Tuning a minibinder against a plant Kelch repeat-containing protein

The target is a Kelch repeat-containing protein from Mesangiospermae.

Target sequence: MFRKCIYLFVQVQYGDVYMLDEGNKWKQLPPMPLPNSHIEFAWVLVNNSIIVVGGTTMKHPITKKMILVGDVFRFNLDSLRWSVIGRMPFRIKTTLAAFWNGWLYFTSGQRDRGPHDPSPRKVVGSIYRTKLSLT

Starting binder sequence: MYEYFDYFTGKEIDTDLTLEEIIEKYEDLAEKYDKDPDIIAQVWIDDSYNDYLIFFNAMKKDGKPIEIVKVYVVKK

Predicted starting complex, target first:
Amino acid sequence: MFRKCIYLFVQVQYGDVYMLDEGNKWKQLPPMPLPNSHIEFAWVLVNNSIIVVGGTTMKHPITKKMILVGDVFRFNLDSLRWSVIGRMPFRIKTTLAAFWNGWLYFTSGQRDRGPHDPSPRKVVGSIYRTKLSLT
Amino acid sequence: MYEYFDYFTGKEIDTDLTLEEIIEKYEDLAEKYDKDPDIIAQVWIDDSYNDYLIFFNAMKKDGKPIEIVKVYVVKK
């Protein structure tokens, strides 16, 4: 029986997180560890945790270029805590995340230019996966 | 069966392992870091090709690399 929906809204550039409760009232949750945007489809709900893949933090204060994120974040809805649970081989924004059969996948979006340059360059055509074990 | 090569040197590092076995090898390596909460260690797989790429990354939260391995995998 389908009983509940969870809506997640992440406010761009401040890391503020809001969740719509059963009574249609927005509740503020603990903020993300970093300001984050470009994550509209870059998340999944798994085992009462919200998993967020990558994004864009803030622009570099001097060069004004985007700074891409290479982290996988977890918000545990039981403990109400954020943590970093993974690090991708590269930074990425605007990716698509999915979870299936114990695997976290991401594909599409724009990756960084390499370890030394967090700004966007390449479109990702590959599918990447890692095992995801949430306890 | 698969052949496994270090991506940067091109040297063969393993043979006669299934894909599951080589992934498990690097998952076991990742477990060495479980006791340090400042280190994130995990295995990523690019399986968009007939030949897989396997990334093992152990890194500090601040991005400092501790141990990085990249393996390309060729199906025999």

All structures and outcomes here are computed predictions, and none has been tested at the bench.

Trial 1. The starting binder is the first parent, and the changes are glutamine 42 to glutamate and lysine 60 to leucine. Gln42, in the binder's third strand, rests on target Gly86 and hydrogen bonds to the backbone of target Arg87, which Lys60 only grazes from the fourth strand. Carrying both changes, the binder is predicted to be far weaker than the parent. It has no reliable pose, and the pair is dropped. Glutamate lacks the amide NH2 that can donate a hydrogen bond to a backbone carbonyl, which may be the problem, though Leu60 could also contribute.

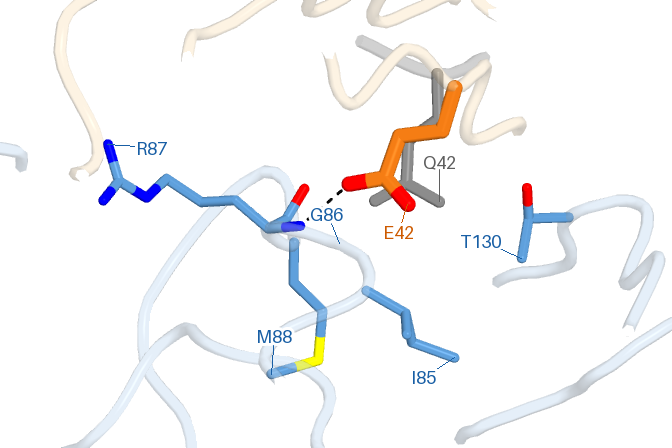
Glutamine 42 to glutamate near target Gly86 and Arg87, with the old side chain gray, the new one orange and target residues blue. Each close-up shows one of several predicted models, with close polar atoms joined by dashes; the text follows the consensus of the predictions, so the two can differ.

Trial 2. The changes are tryptophan 44 to methionine and asparagine 57 to methionine. Trp44, in the third strand, packs against target Val72, Met88, Pro89, Phe106, Tyr128, Arg129 and Thr130, and hydrogen bonds to the Arg87 backbone. Asn57, in the fourth strand, brushes target Arg87, Met88 and Pro89. With these installed, the binder is expected to be greatly inferior. No convincing complex forms, so the parent stays. Given its reach, losing Trp44 is the likelier cause: a thin, flexible methionine cannot cover the same surface.

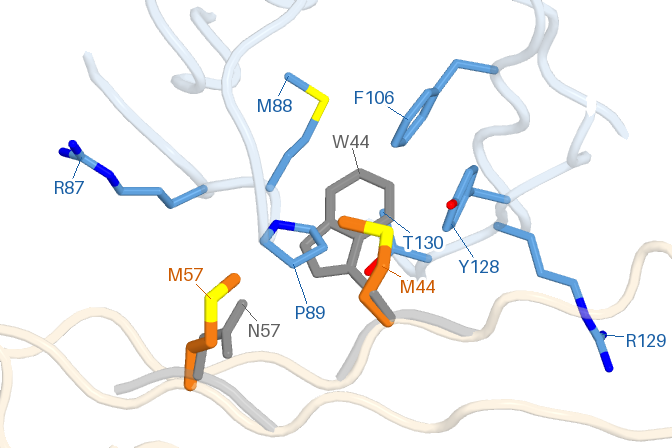
Tryptophan 44 and asparagine 57, each to methionine, with target Arg87, Met88, Pro89, Phe106 and Tyr128.

Trial 3. The only change is tryptophan 44 to phenylalanine, at the residue lying among target Pro89, Phe106 and Tyr128. The binder with Phe44 is predicted to underperform the parent by a wide margin. Again the placement is unreliable, and Trp44 stays. This isolates the position and shows that an aromatic ring is not enough. The site probably needs the larger indole, its NH bond to the target Arg87 backbone, or both.

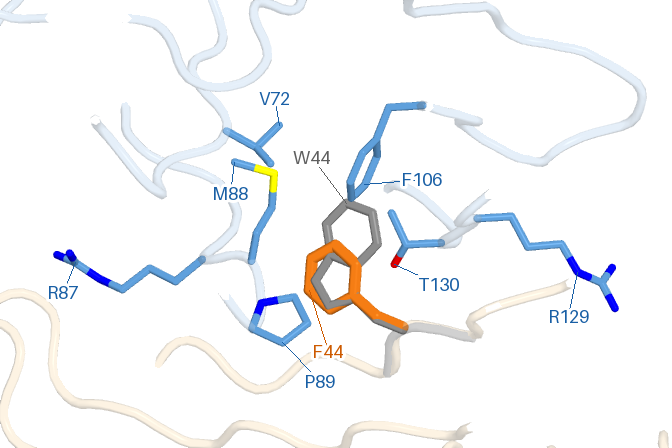
Tryptophan 44 to phenylalanine among target Val72, Met88, Pro89 and Phe106.

Trial 4. The changes are glutamine 42 to asparagine and isoleucine 45 to valine. Gln42 contacts target Gly86 and Arg87, while Ile45 packs on target Trp103 and Arg129 and pairs backbone to backbone with the latter. Under these changes, predicted affinity moves upward, and this becomes the parent. Asn42 retains glutamine's contacts, consistent with an amide being useful here. Val45 keeps its Arg129 contacts but leaves Trp103, and binder Ile40 now reaches Arg87. Shorter side chains may let the strand settle more comfortably, but I cannot credit either change separately.

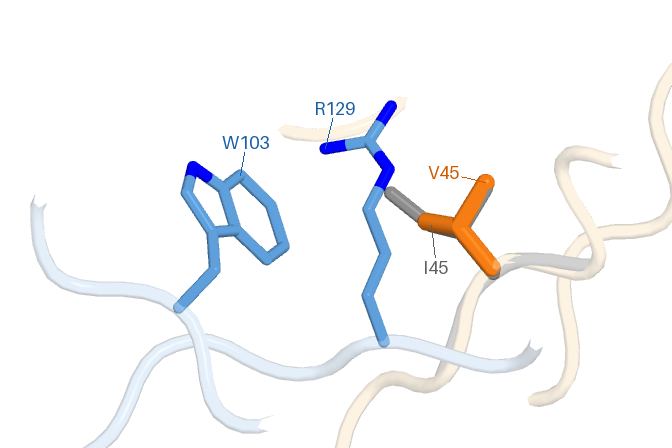
Isoleucine 45 to valine beside target Trp103 and Arg129.

Trial 5. The change is isoleucine 40 to alanine, at a third-strand residue resting on target Val84, Gly86 and Arg87. Carrying Ala40, the binder is predicted to be weaker than the parent, so isoleucine stays. Alanine only skims target Val84, Ile85 and Gly86, and a backbone hydrogen bond to Arg87 passes from binder Lys61 to Gly63. Lost nonpolar packing is a likely cause, and alanine is also a poorer strand former.

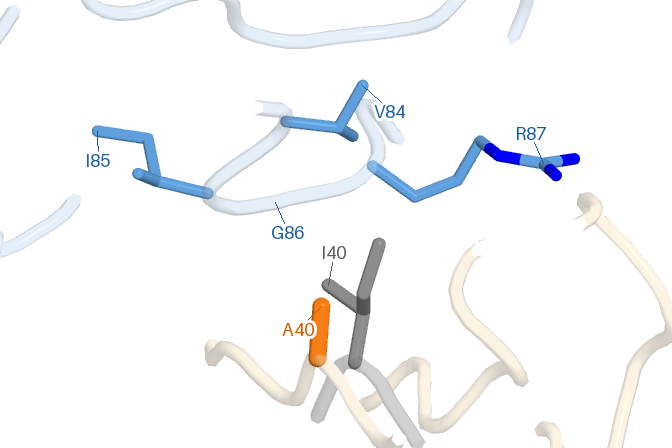
Isoleucine 40 to alanine next to target Val84, Ile85, Gly86 and Arg87.

Trial 6. The changes are tryptophan 44 to histidine and aspartate 47 to valine. Trp44 occupies the patch around target Phe106. Asp47, further along the strand, pairs with the backbone of target Ile127, and both packs on and forms a salt bridge with Arg129. With these installed, the modelled binder proves far inferior. It finds no dependable pose and is discarded. Histidine offers a ring NH but much less surface, and valine cannot form a salt bridge, so either loss could matter.

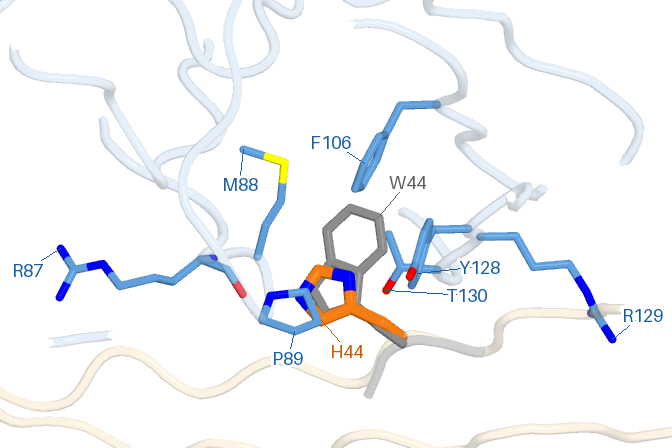
Tryptophan 44 to histidine, laid onto the parent's pose, with target Arg87, Pro89, Phe106 and Tyr128.

Trial 7. The changes are glutamate 27 to phenylalanine and valine 45 to alanine. Glu27, in the first helix, lightly touches target Lys131, and Val45 packs and pairs with target Arg129. The binder with this pair is predicted to underperform the parent, which is retained. Phe27 finds packing on target Trp103 and Lys131, while Ala45 keeps only its backbone bond. Packing on Arg87 also passes from binder Ile40 to Asn42. The new peripheral contact may not repay what the strand loses.

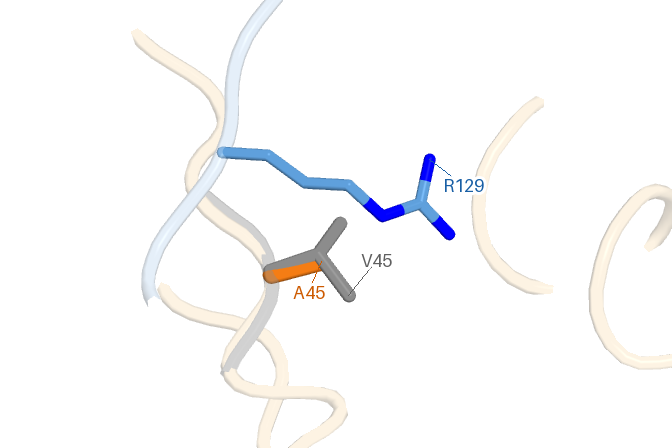
Valine 45 to alanine beside target Arg129.

Trial 8. The changes are aspartate 47 to glutamate and asparagine 57 to glutamine. Asp47 engages target Ile127 and Arg129, and Asn57 sits loosely by target Arg87 to Pro89. Under these changes, computed affinity hardly moves, and neither is kept. Glu47 preserves the backbone bond and salt bridge and adds packing on Ile127, while Gln57 hydrogen bonds to the Arg87 and Met88 backbones. Either acid seems workable at 47. The cost of ordering longer side chains may cancel the added contacts.

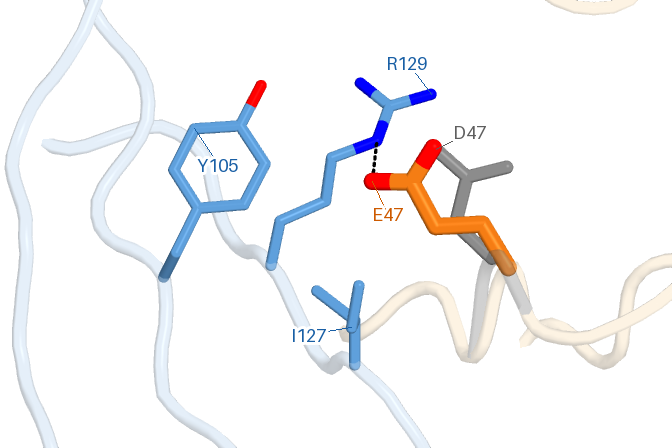
Aspartate 47 to glutamate with target Tyr105, Ile127 and Arg129.

Trial 9. The changes are aspartate 46 to glutamate and methionine 59 to tyrosine. In this parent, Asp46 hydrogen bonds to target Ser126 and Tyr128 and packs on the latter, while Met59, in the fourth strand, just grazes target Arg87. Carrying both, the binder is predicted to be stronger, and it takes over as parent. Glu46 keeps the hydrogen bonds and adds packing on Ser126, and Tyr59 lies against Arg87. Binder Val45 reaches target Trp103, although Ile40 and Lys61 lose their Arg87 contacts. Both the longer acid and the favorable pairing of an aromatic ring with arginine are plausible contributors.

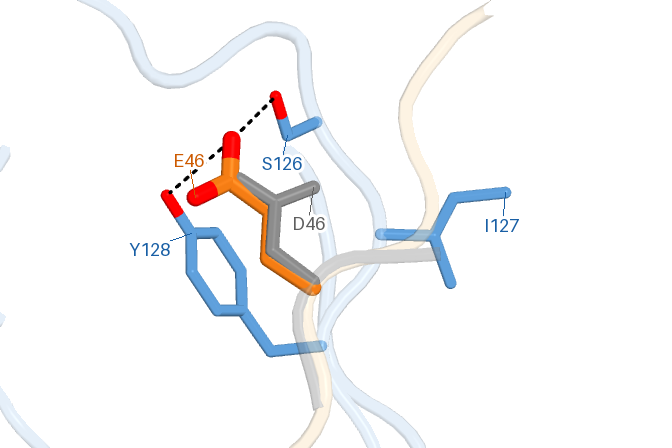
Aspartate 46 to glutamate beside target Ser126, Ile127 and Tyr128.

Trial 10. The change is asparagine 57 to isoleucine, at the residue brushing target Arg87, Met88 and Pro89. With Ile57 installed, the binder is expected to be roughly equivalent, and the parent stays. Isoleucine packs on Pro89, and binder Trp44 gains packing on Arg87, but Val45 slips off target Trp103. This looks like an even trade at a tolerant position.

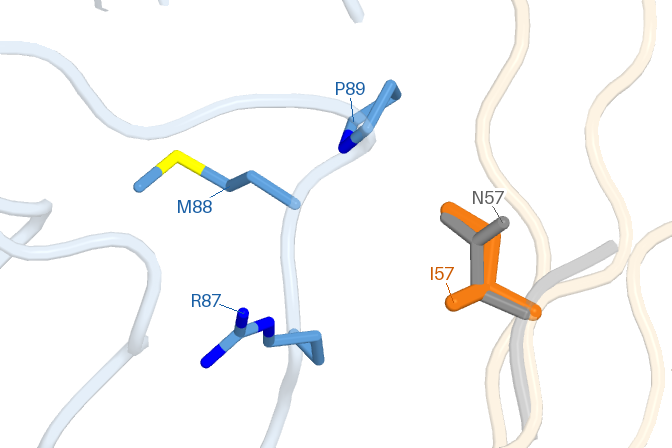
Asparagine 57 to isoleucine near target Arg87, Met88 and Pro89.

Trial 11. The change is glutamate 46 to tryptophan, replacing a side chain that packs on and hydrogen bonds to target Ser126 and Tyr128. The binder with Trp46 is predicted to fall far short of the parent. No trustworthy pose emerges, so Glu46 remains. An indole cannot accept hydrogen bonds as a carboxylate does, and it is probably too bulky for this spot.

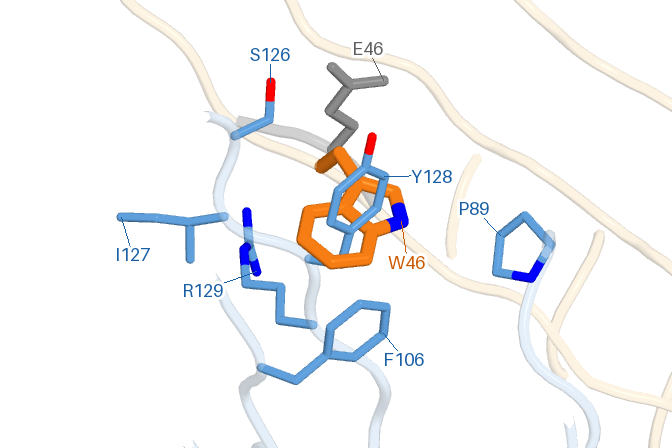
Glutamate 46 to tryptophan, laid onto the parent's pose, with target Ser126, Ile127 and Tyr128.

Trial 12. The changes are glutamate 27 to serine and asparagine 57 to isoleucine. Both old residues make only glancing contact, Glu27 with target Lys131 and Asn57 with target Arg87 to Pro89. Under this pair, predicted affinity stays about level, and neither is adopted. The pose shifts, Ser27 has no lasting target contact, and Ile57 packs on Arg87 and Pro89. Binder Trp44 again gains Arg87 packing as Val45 loses Trp103. Since Ile57 alone is also neutral, Glu27 seems to contribute little.

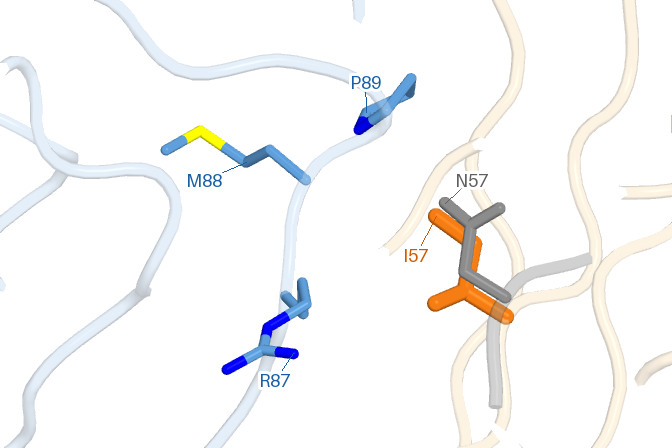
Asparagine 57 to isoleucine with target Arg87, Met88 and Pro89.

Trial 13. The changes are valine 45 to alanine and glutamate 46 to lysine. Val45 packs on target Trp103 and Arg129, and Glu46 hydrogen bonds to target Ser126 and Tyr128. Carrying these, the binder is predicted to be weaker, and the parent is kept. Ala45 holds only the backbone bond to Arg129, and Lys46 still packs on its neighbors but no longer hydrogen bonds to them. Binder Asn57 picks up a bond to the target Arg87 backbone. Each change removes an interaction, so both may share the blame.

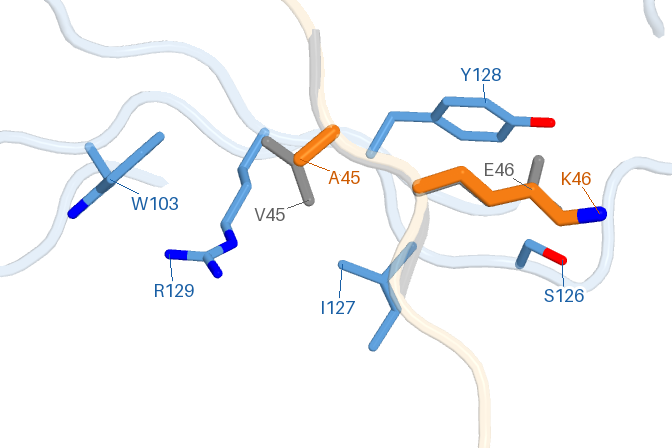
Valine 45 to alanine and glutamate 46 to lysine with target Trp103, Ser126, Tyr128 and Arg129.

Trial 14. The changes are isoleucine 40 to leucine and valine 45 to alanine. Ile40 now rests on target Val84 and Gly86, and Val45 on target Trp103 and Arg129. With both installed, the modelled binder proves inferior and is set aside. Leu40 exchanges Val84 for Ile85, Ala45 again loses its packing, and binder Asp47 stops packing on Arg129. Ala45 recurs in designs predicted to be weaker, which makes it suspect, though it has not been tested alone.

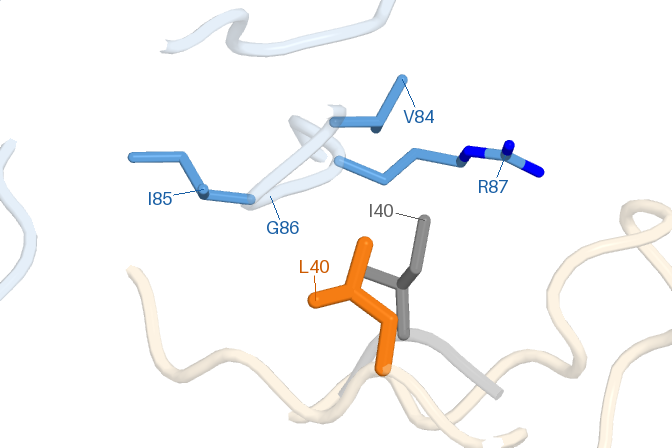
Isoleucine 40 to leucine beside target Val84, Ile85 and Gly86.

Trial 15. The changes are leucine 19 to glutamate and isoleucine 40 to leucine. Leu19, in the first helix, skims target Arg129, and Ile40 lies on target Val84 and Gly86. The binder with these changes is predicted to underperform the parent, so neither is carried forward. Glu19 forms a salt bridge with Arg129, but binder Asp47 loses its packing there. Leu40 retains only Val84, and binder Ser48 gains packing on target Ser126. The new acid may compete with Asp47, or leucine may suit the strand less well than beta-branched isoleucine.

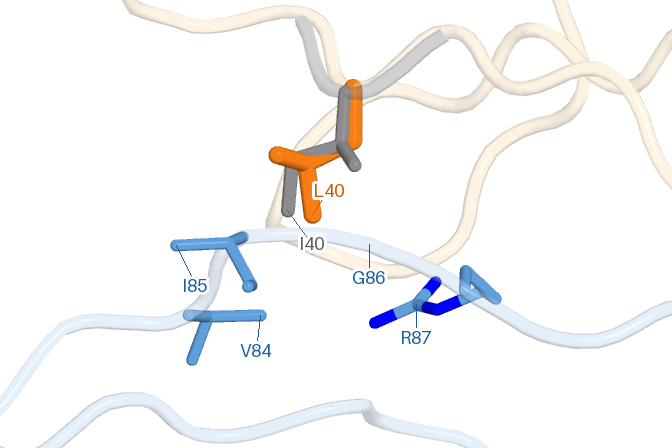
Isoleucine 40 to leucine with target Val84, Ile85, Gly86 and Arg87.

Trial 16. The change is proline 65 to aspartate, at a loop residue with no persistent target contact. Under this change, predicted affinity moves upward, and Asp65 is kept. It forms a salt bridge with target Arg87, and binder Tyr59 adds a hydrogen bond to that residue's backbone, while Ile40 lifts off target Val84 and Gly86. The gain belongs to this change alone, probably through charge pairing, though removing proline may also free the loop.

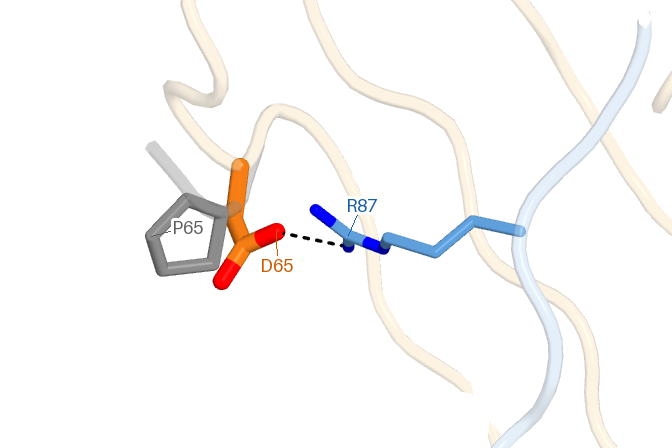
Proline 65 to aspartate beside target Arg87.

The best design overall comes from trial 16 and differs from the start by Asn42, Val45, Glu46, Tyr59 and Asp65. It is predicted to bind far better than the starting binder, with a confidently modelled interface.

Final binder sequence: MYEYFDYFTGKEIDTDLTLEEIIEKYEDLAEKYDKDPDIIANVWVEDSYNDYLIFFNAYKKDGKDIEIVKVYVVKK

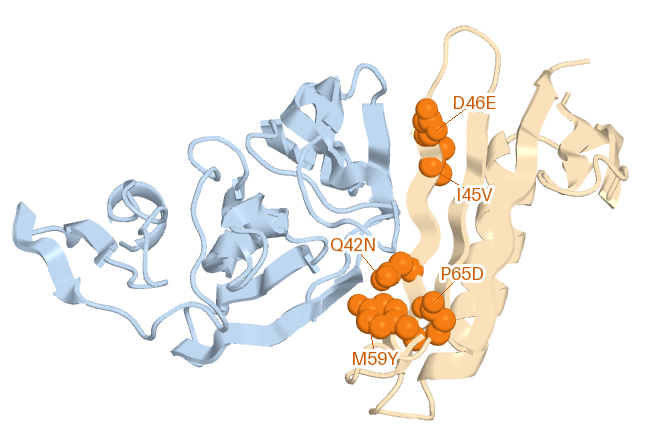
The whole final complex, with the target pale blue, the binder pale orange and side chains that differ from the start as orange spheres.

For this target, the predictions favor a binder strand that hydrogen bonds along target Ile127 to Thr130, anchored by tryptophan at binder position 44. That indole spans the patch around target Met88, Pro89, Phe106 and Tyr128 and bonds to the Arg87 backbone. Along the same strand, they favor an amide at 42, valine at 45 against target Trp103 and Arg129, glutamate at 46 for Ser126 and Tyr128, and an acid at 47 for Arg129. Target Arg87 is best met by binder Tyr59 and Asp65, and of all these choices only Trp44 and Asp65, plus Glu46 against tryptophan, rest on single changes. Binder Ile23 and Phe55 add packing in the final model, though neither is varied.

The predictions argue against smaller residues at binder position 44, tryptophan at 46 and alanine at 40, although Ile40 no longer packs on the target in the final design. On evidence from paired changes only, they also disfavor glutamate at 42, alanine at 45, lysine at 46 and leucine at 40. Extra contacts from positions 19, 27 and 57 bring no predicted gain in the combinations tried.